# A nanobody at the surface of an AraC-family regulator

The starting design was a 113-residue nanobody that lay against a mostly helical surface of an AraC-family transcriptional regulator from Pseudomonadota. All structures here were modeled, so every effect on binding should be read as a prediction, not a measurement.

Target sequence: MKNDSEIGLHCPDRRVVNAVGLMRQRTFEPGSIASIAQAIGTTERELTRLFRKHLRVAPLQYWRGMRLNTAKWMVVNSDRSITQIAYECGFTDSSHLIHWFKREYNVTPSKLRRLQSDFGVH

Starting nanobody: QVQLQESGGGLVQAGGSLRLSCAASGNIFRFDYLGWYRQAPGKEREFVAAIDYYLVTHYADSVKGRFTISRDNAKNTVYLQMNSLKPEDTAVYYCASIDRGYWGQGTQVTVSS

A model of the two together, with the target as the first chain:
């Protein structure tokens, strides 16, 4: 596709591009890296090697980053409860989401919501 | 600081296409959303689309299926592909660092009948 490199992820290895695409389609699913690797026809070990080589991060860490950033969007731009957001973004419960959210953003989801932004898309 | 420079605006016939570009420079964090807002004369600025480093996207309902946002992380450049343009898409389009509140100067898009 002549527009994929201008519109999406720039990476010379198409397996990495395909894996990231699946992670985006499945952002809301509590999935495994093994299932991503199987779906694109490779092994978890090879996928890890490729992600570290091209994206400088393990596949699980990359996918969790997607989920956390999607959760942040929902926290700021929706009325959904933190519990609902946790389930929708593939976390086991709100405590699981809050744990990783604080580590990434240095603020809890509830506090971020209270710090309203005029820039939000309400 | 973040600086944003839009390009690609212009005049186009209804049903046509345009691609907007936004070059971002400065300290752009991995978890920041970059995106597009638009403002028609006499109207409030409205959200169009957003994308983050992980290529997670969000769209306003009015543009879903017609507009595609994409991002080149190596160039710190965000693109908005606008297809099936309508006269109501006429507006100044602003690139934005949504989480940090930085705005570009805007680029005019005019869709004629």
């Amino acid at each position: 596709m002549k527009n994929d490199s201008e519109i999406g992820l720039h990476c010379p290895d198409r397996r990495v591009v395909n894996a990231v695409g699946l992670m985006r389609q499945r952002t809301f699913e509590p999935g495994s890296i093994a299932s991503i690797a199987q779906a694109i026809g490779t092994t978890e070990r090879e996928l890890t090697r490729l992600f570290r080589k091209h994206l400088r991060v393990a596949p699980l860490q990359y996918w969790r980053g997607m989920r956390l950033n999607t959760a942040k969007w929902m926290v700021v731009n929706s009325d959904r409860s933190i519990t609902q957001i946790a389930y929708e973004c593939g976390f086991t419960d709100s405590s699981h989401l809050i744990h990783w959210f604080k580590r990434e953003y240095n603020v809890t989801p509830s506090k971020l919501r209270r710090l309203q932004s005029d820039f939000g898309v309400h | 600081q973040v600086q944003l420079q839009e390009s690609g605006g212009g005049l186009v016939q209804a049903g046509g296409s345009l691609r907007l570009s936004c070059a971002a420079s400065g300290n752009i964090f991995r978890f920041d959303y970059l995106g597009w807002y638009r403002q028609a004369p006499g109207k409030e600025r409205e959200f169009v689309a957003a994308i983050d480093y992980y290529l997670v996207t969000h769209y306003a309902d009015s543009v879903k299926g017609r507009f595609t946002i994409s991002r080149d992380n190596a160039k710190n450049t965000v693109y908005l592909q606008m297809n099936s343009l309508k006269p109501e898409d006429t507006a100044v389009y602003y690139c934005a660092s949504i989480d940090r509140g930085y705005w570009g100067q805007g680029t005019q898009v005019t869709v004629s009948s």

Numbering runs sequentially along each chain, without an antibody scheme. The binder's Tyr33, Phe47, Ala50 and His58 gathered around target Trp73, while its CDR2 residues Tyr54 and Leu55 reached toward target Met66 and Leu9, respectively. Salt bridges joined binder Arg19, Arg30 and Asp99 to target Glu6, Glu104 and Lys72. Each variant was made from the best design so far, called the working design, and compared with it.

## The charged contacts of CDR3 and CDR1

Asp99Gln was predicted to weaken binding greatly. This CDR3 aspartate had paired with target Lys72, and with glutamine the binder had no reliable placement. An amide can form hydrogen bonds but carries no charge, so the charge probably mattered. The starting design was kept.

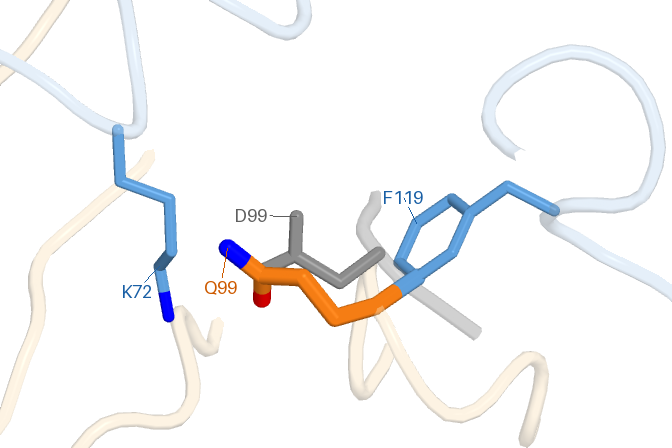
Asp99Gln near target Lys72 and Phe119, with the old side chain gray, the new one orange and target residues blue. In every panel, a dashed line is a polar contact in that particular model; the text goes by what most predictions agree on, which may be fewer bonds.

With Arg30Ser, in CDR1, computed binding went down. Serine, short and neutral, could not replace the salt bridge to target Glu104 and found no lasting partner. Elsewhere, binder Leu55 gained a backbone hydrogen bond to target Arg24, and binder Asp72 lost its bond to target His10. The arginine stayed.

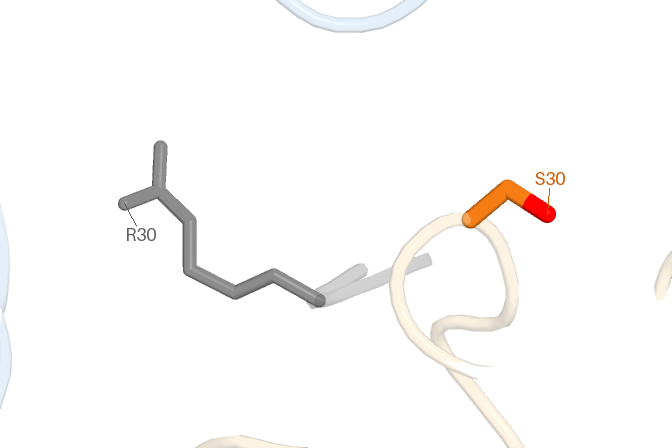
Arg30Ser, with the old binder laid onto the new pose and no target residue close enough to draw.

## The face over target Trp73 and Met66

Tyr54Asn + His58Ser + Ala96Val was predicted to be harmless, though no improvement, and was not adopted. In CDR2, Tyr54 had rested on target Tyr62, Gly65, Met66 and Asn69, and His58 on Trp73. Their smaller replacements only grazed target Arg103 and His99, while CDR3 position 96 made no regular contact either way. The binder sat in a different pose, so this result did not show that the rings were dispensable in the original one.

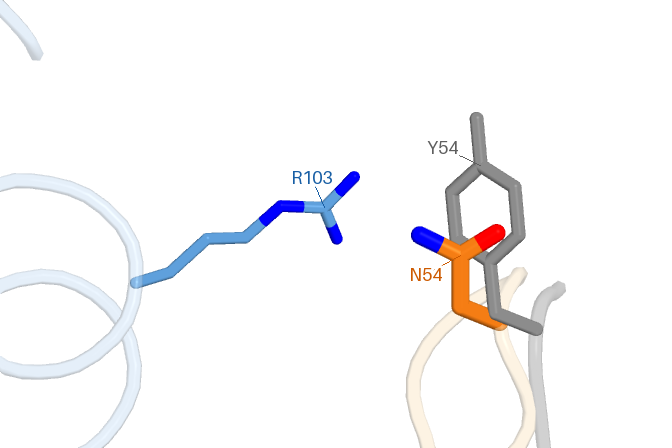
Tyr54Asn near target Arg103, with the old binder laid onto the new pose.

Computed binding fell steeply with Ala50Phe + Asp52Lys + Ile98Trp, which was discarded. In CDR2, Ala50 had touched target Trp73 and Asp52 had hydrogen-bonded to target Asn69; Ile98, in CDR3, had no consistent partner. No convincing pose remained. Crowding or charge reversal could have been responsible, but their effects could not be separated.

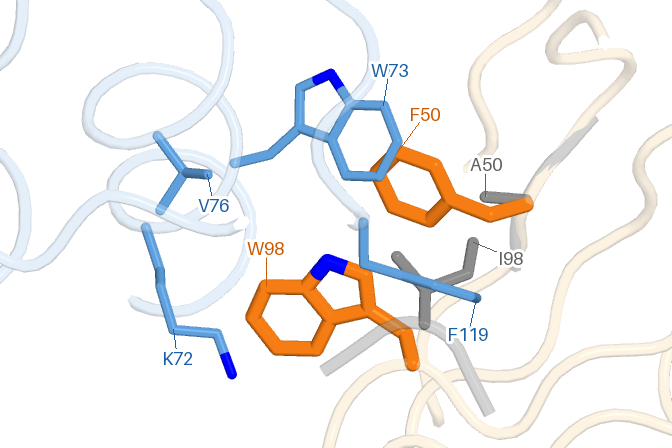
Ile98Trp and Ala50Phe laid onto the earlier pose, near target Lys72, Trp73 and Val76.

Tyr33Ile + Tyr54Lys + His58Tyr was predicted to be very harmful and was dropped. It altered the rings covering target Asn69, Trp73 and Met66 all at once, and left the binder's position uncertain. Losing both original tyrosine surfaces was a plausible cause, though no single substitution could be blamed.

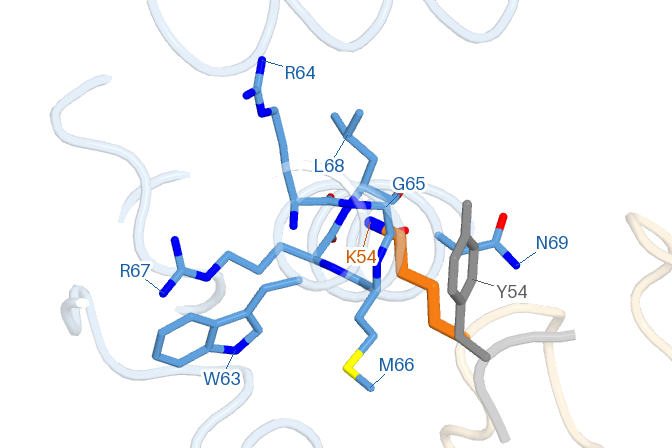
Tyr54Lys laid onto the earlier pose, near target Gly65, Met66 and Asn69.

## CDR1 along target Asn69 and Lys72

The Phe31Ile variant was predicted to bind more weakly and was set aside. Phe31 had leaned on target Tyr105 and made backbone hydrogen bonds with target Asn69 and Lys72. Isoleucine touched Tyr105 and Glu104 and kept the Asn69 bond, but lost the one to Lys72. Its branching close to the backbone may have constrained the loop unfavorably.

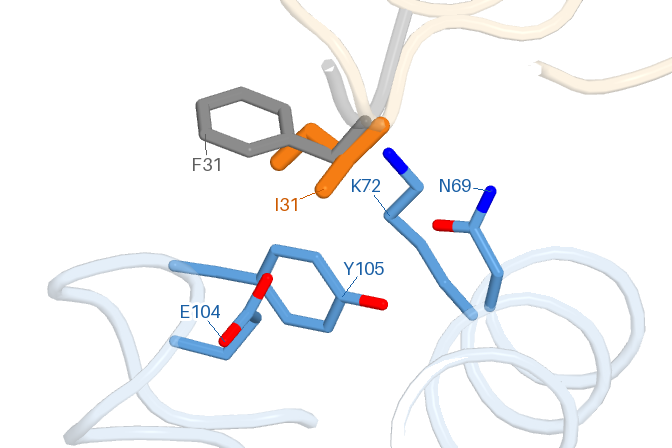
Phe31Ile beside target Asn69, Lys72, Glu104 and Tyr105.

Tyr33Arg sent computed binding sharply down, so it was not kept. The tyrosine had lain against target Asn69 and Trp73, hydrogen-bonding to the Asn69 backbone. Arginine gave no dependable pose, perhaps because it put a flexible, positive side chain near target Lys72 in place of a rigid ring.

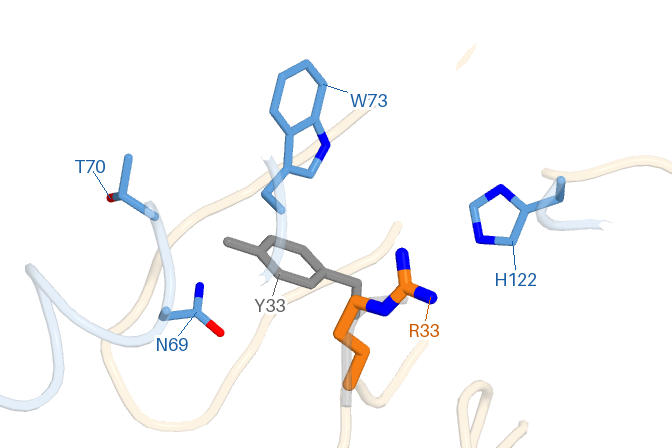
Tyr33Arg near target Asn69, Thr70 and Trp73.

Tyr33Phe was predicted to strengthen binding and became the working design. Removing the hydroxyl cost the hydrogen bond, but the ring stayed against target Asn69 and Trp73 and also met Lys72. The site appeared to value an aromatic surface above that bond. Binder Leu55 gained the Arg24 bond and binder Asp72 lost the His10 bond, but the same exchange had accompanied Arg30Ser and so was unlikely to explain the gain.

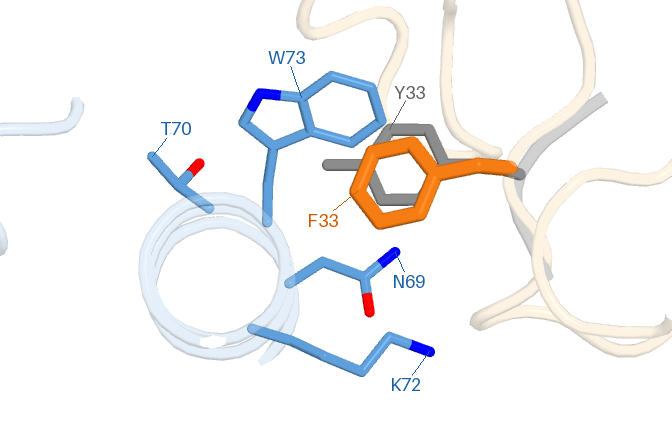
Tyr33Phe among target Asn69, Thr70, Lys72 and Trp73.

## Where CDR1 and CDR2 meet the target

Phe29Asp + Thr57Pro + His58Tyr was predicted to be helpful, and all three were carried forward. Positions 29, in CDR1, and 57, in CDR2, had no stable target contact before or after. His58, which by now also hydrogen-bonded to target Trp73, gave way to a larger ring that simply rested against it. The pose shifted: binder Phe31 lost its contacts, and binder Asp32 formed a salt bridge with target Lys72. The credit belonged to the combination.

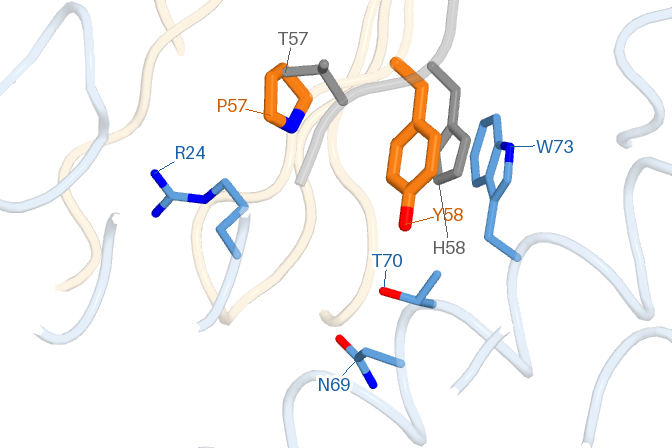
His58Tyr and Thr57Pro with target Arg24, Asn69, Thr70 and Trp73.

Arg30Asn was predicted to weaken binding severely and was rejected. Asparagine lost the salt bridge to target Glu104 without finding another partner, and the bridge from binder Asp32 to target Lys72 also disappeared. Together with the serine result, this suggested that a long, positive side chain helped position CDR1.

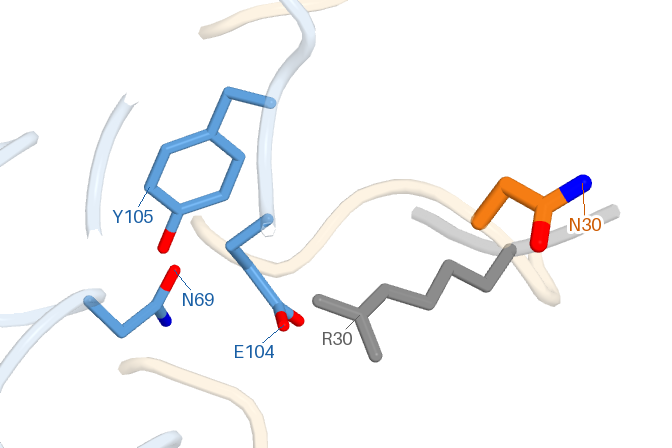
Arg30Asn near target Asn69, Glu104 and Tyr105.

For Asp32Ser + Tyr54Thr + Leu55Phe, computed binding went far down, and the working design stood. The variant removed a charge paired with target Lys72, shrank the ring over target Met66 and enlarged the side chain on target Gly8 and Leu9. Without a trustworthy pose, the damage could not be assigned among them.

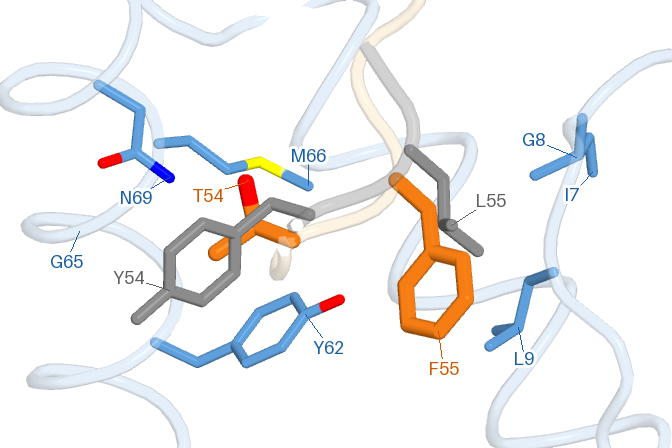
Tyr54Thr and Leu55Phe near target Ile7, Gly8, Leu9, Tyr62 and Met66.

Asp32Leu was predicted to be harmful and was not retained. Nonpolar leucine gave up the salt bridge to target Lys72 and made no lasting contact in return, which probably accounted for the decline.

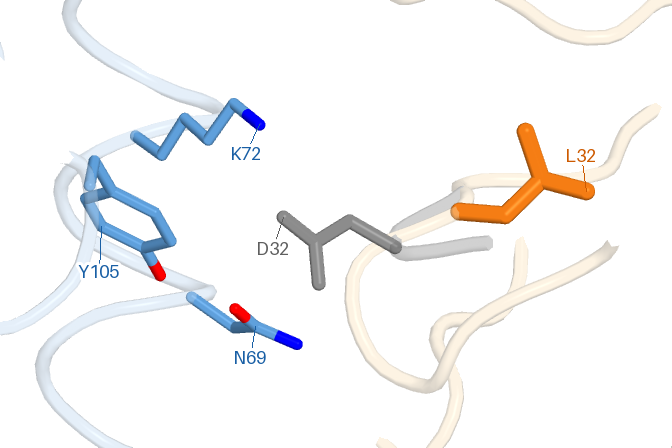
Asp32Leu near target Asn69, Lys72 and Tyr105.

The variant Phe33Leu + Tyr54His + Tyr58Phe was predicted to bind much more weakly and was abandoned. These side chains had covered the target's Asn69, Met66 and Trp73, and afterward no pose was well supported. Each substitution looked conservative, but together they may have trimmed away too much contact surface.

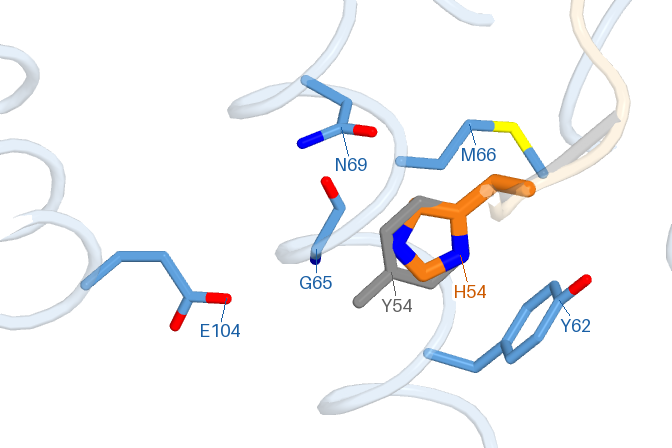
Tyr54His laid onto the earlier pose, near target Tyr62, Gly65, Met66 and Asn69.

## The target's Ile7–Leu9 stretch and the Trp73 patch

Computed binding went up with Phe31Gly + Leu55Phe + Ser97Ile, which became the working design. Leu55 had touched target Gly8 and Leu9; phenylalanine extended this nonpolar contact to Ile7 and Val20 and made a backbone hydrogen bond with Arg24. Gly31, replacing a ring that no longer held the target, made a backbone bond with target Lys72. CDR3 position 97 still had no regular partner.

As the pose shifted, binder Arg30, through its backbone, and Asp52 gained hydrogen bonds to target Asn69. Binder Asp32 lost its salt bridge, and binder Ile98 left target Trp73. Broader packing and a more flexible CDR1 were plausible contributors, but neither was isolated. Leu55Phe had also appeared in a poor combination, showing how much context mattered.

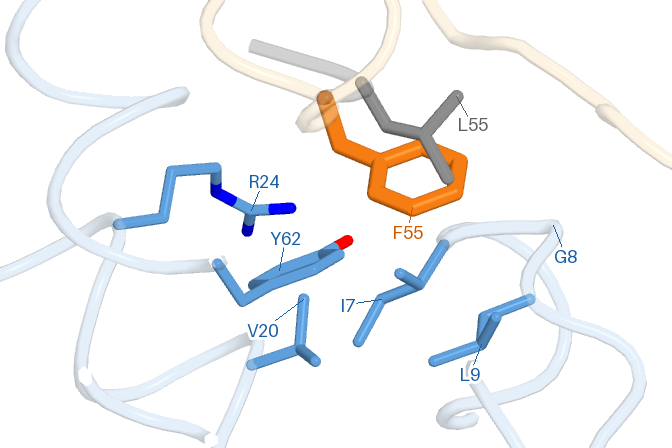
Leu55Phe beside target Ile7, Gly8, Leu9, Val20 and Arg24.

Arg30Thr + Phe33Leu + Phe55Leu was predicted to weaken binding substantially and was not taken forward. Threonine preserved the backbone bond to target Asn69, but Leu33 touched only target Trp73, and Leu55 no longer reached target Leu9 or Val20. Binder Asp52 and Asp72 also lost their hydrogen bonds. A new bond from binder Tyr58 to target Thr70 apparently could not offset these losses.

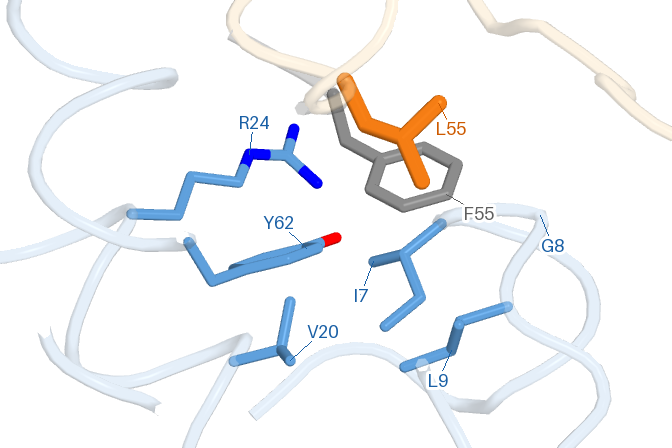
Phe55Leu beside target Ile7, Gly8, Leu9, Val20 and Arg24.

Ala50Lys was predicted to be highly harmful, leaving the working design unchanged. Alanine's methyl group had fitted against target Trp73, whereas lysine yielded no credible pose. Considered alongside the earlier Ala50Phe combination, this suggested little room for a large side chain.

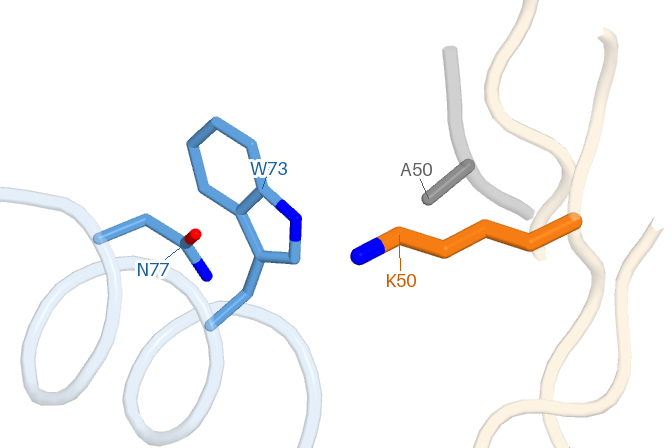
Ala50Lys near target Trp73 and Asn77.

## What the target favors

The best design overall carried Phe29Asp + Phe31Gly + Tyr33Phe + Leu55Phe + Thr57Pro + His58Tyr + Ser97Ile. It had a confidently modeled interface and was predicted to bind far more tightly than the starting design.

Final nanobody: QVQLQESGGGLVQAGGSLRLSCAASGNIDRGDFLGWYRQAPGKEREFVAAIDYYFVPYYADSVKGRFTISRDNAKNTVYLQMNSLKPEDTAVYYCAIIDRGYWGQGTQVTVSS

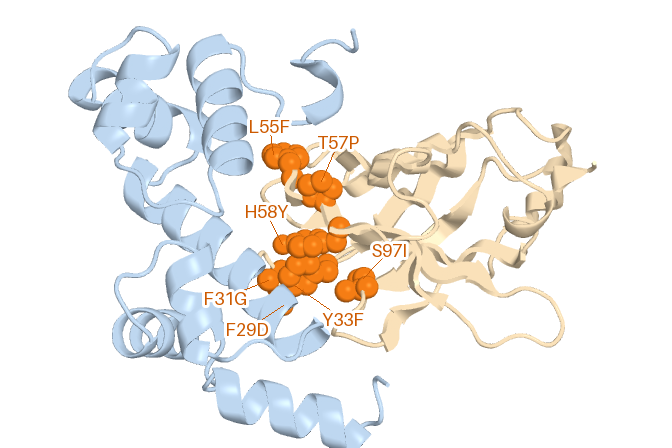
The whole final complex, with the target pale blue, the binder pale orange and side chains that differ from the start as orange spheres.

The predictions favored surrounding target Trp73 with aromatic rings at binder positions 33, 47 and 58 and a small residue at 50. Phenylalanine at 33 was the only improvement isolated by a single substitution. Binder Tyr54 covered the target helix around Met66, and Phe55 spread over target Ile7–Leu9 and Val20, although both were tested only in combinations.

Polar contacts centered on target Lys72, met by binder Asp99 and the Gly31 backbone, and on target Asn69, met by binder Asp52 and the Arg30 backbone. Binder framework residue Asp72 hydrogen-bonded to target His10. Arg30 and Asp32 were favored where tested singly, though their salt bridges were absent from the final pose. The predictions argued against neutralizing Asp99, placing long, positive side chains at 33 or 50, or shrinking several interface rings at once.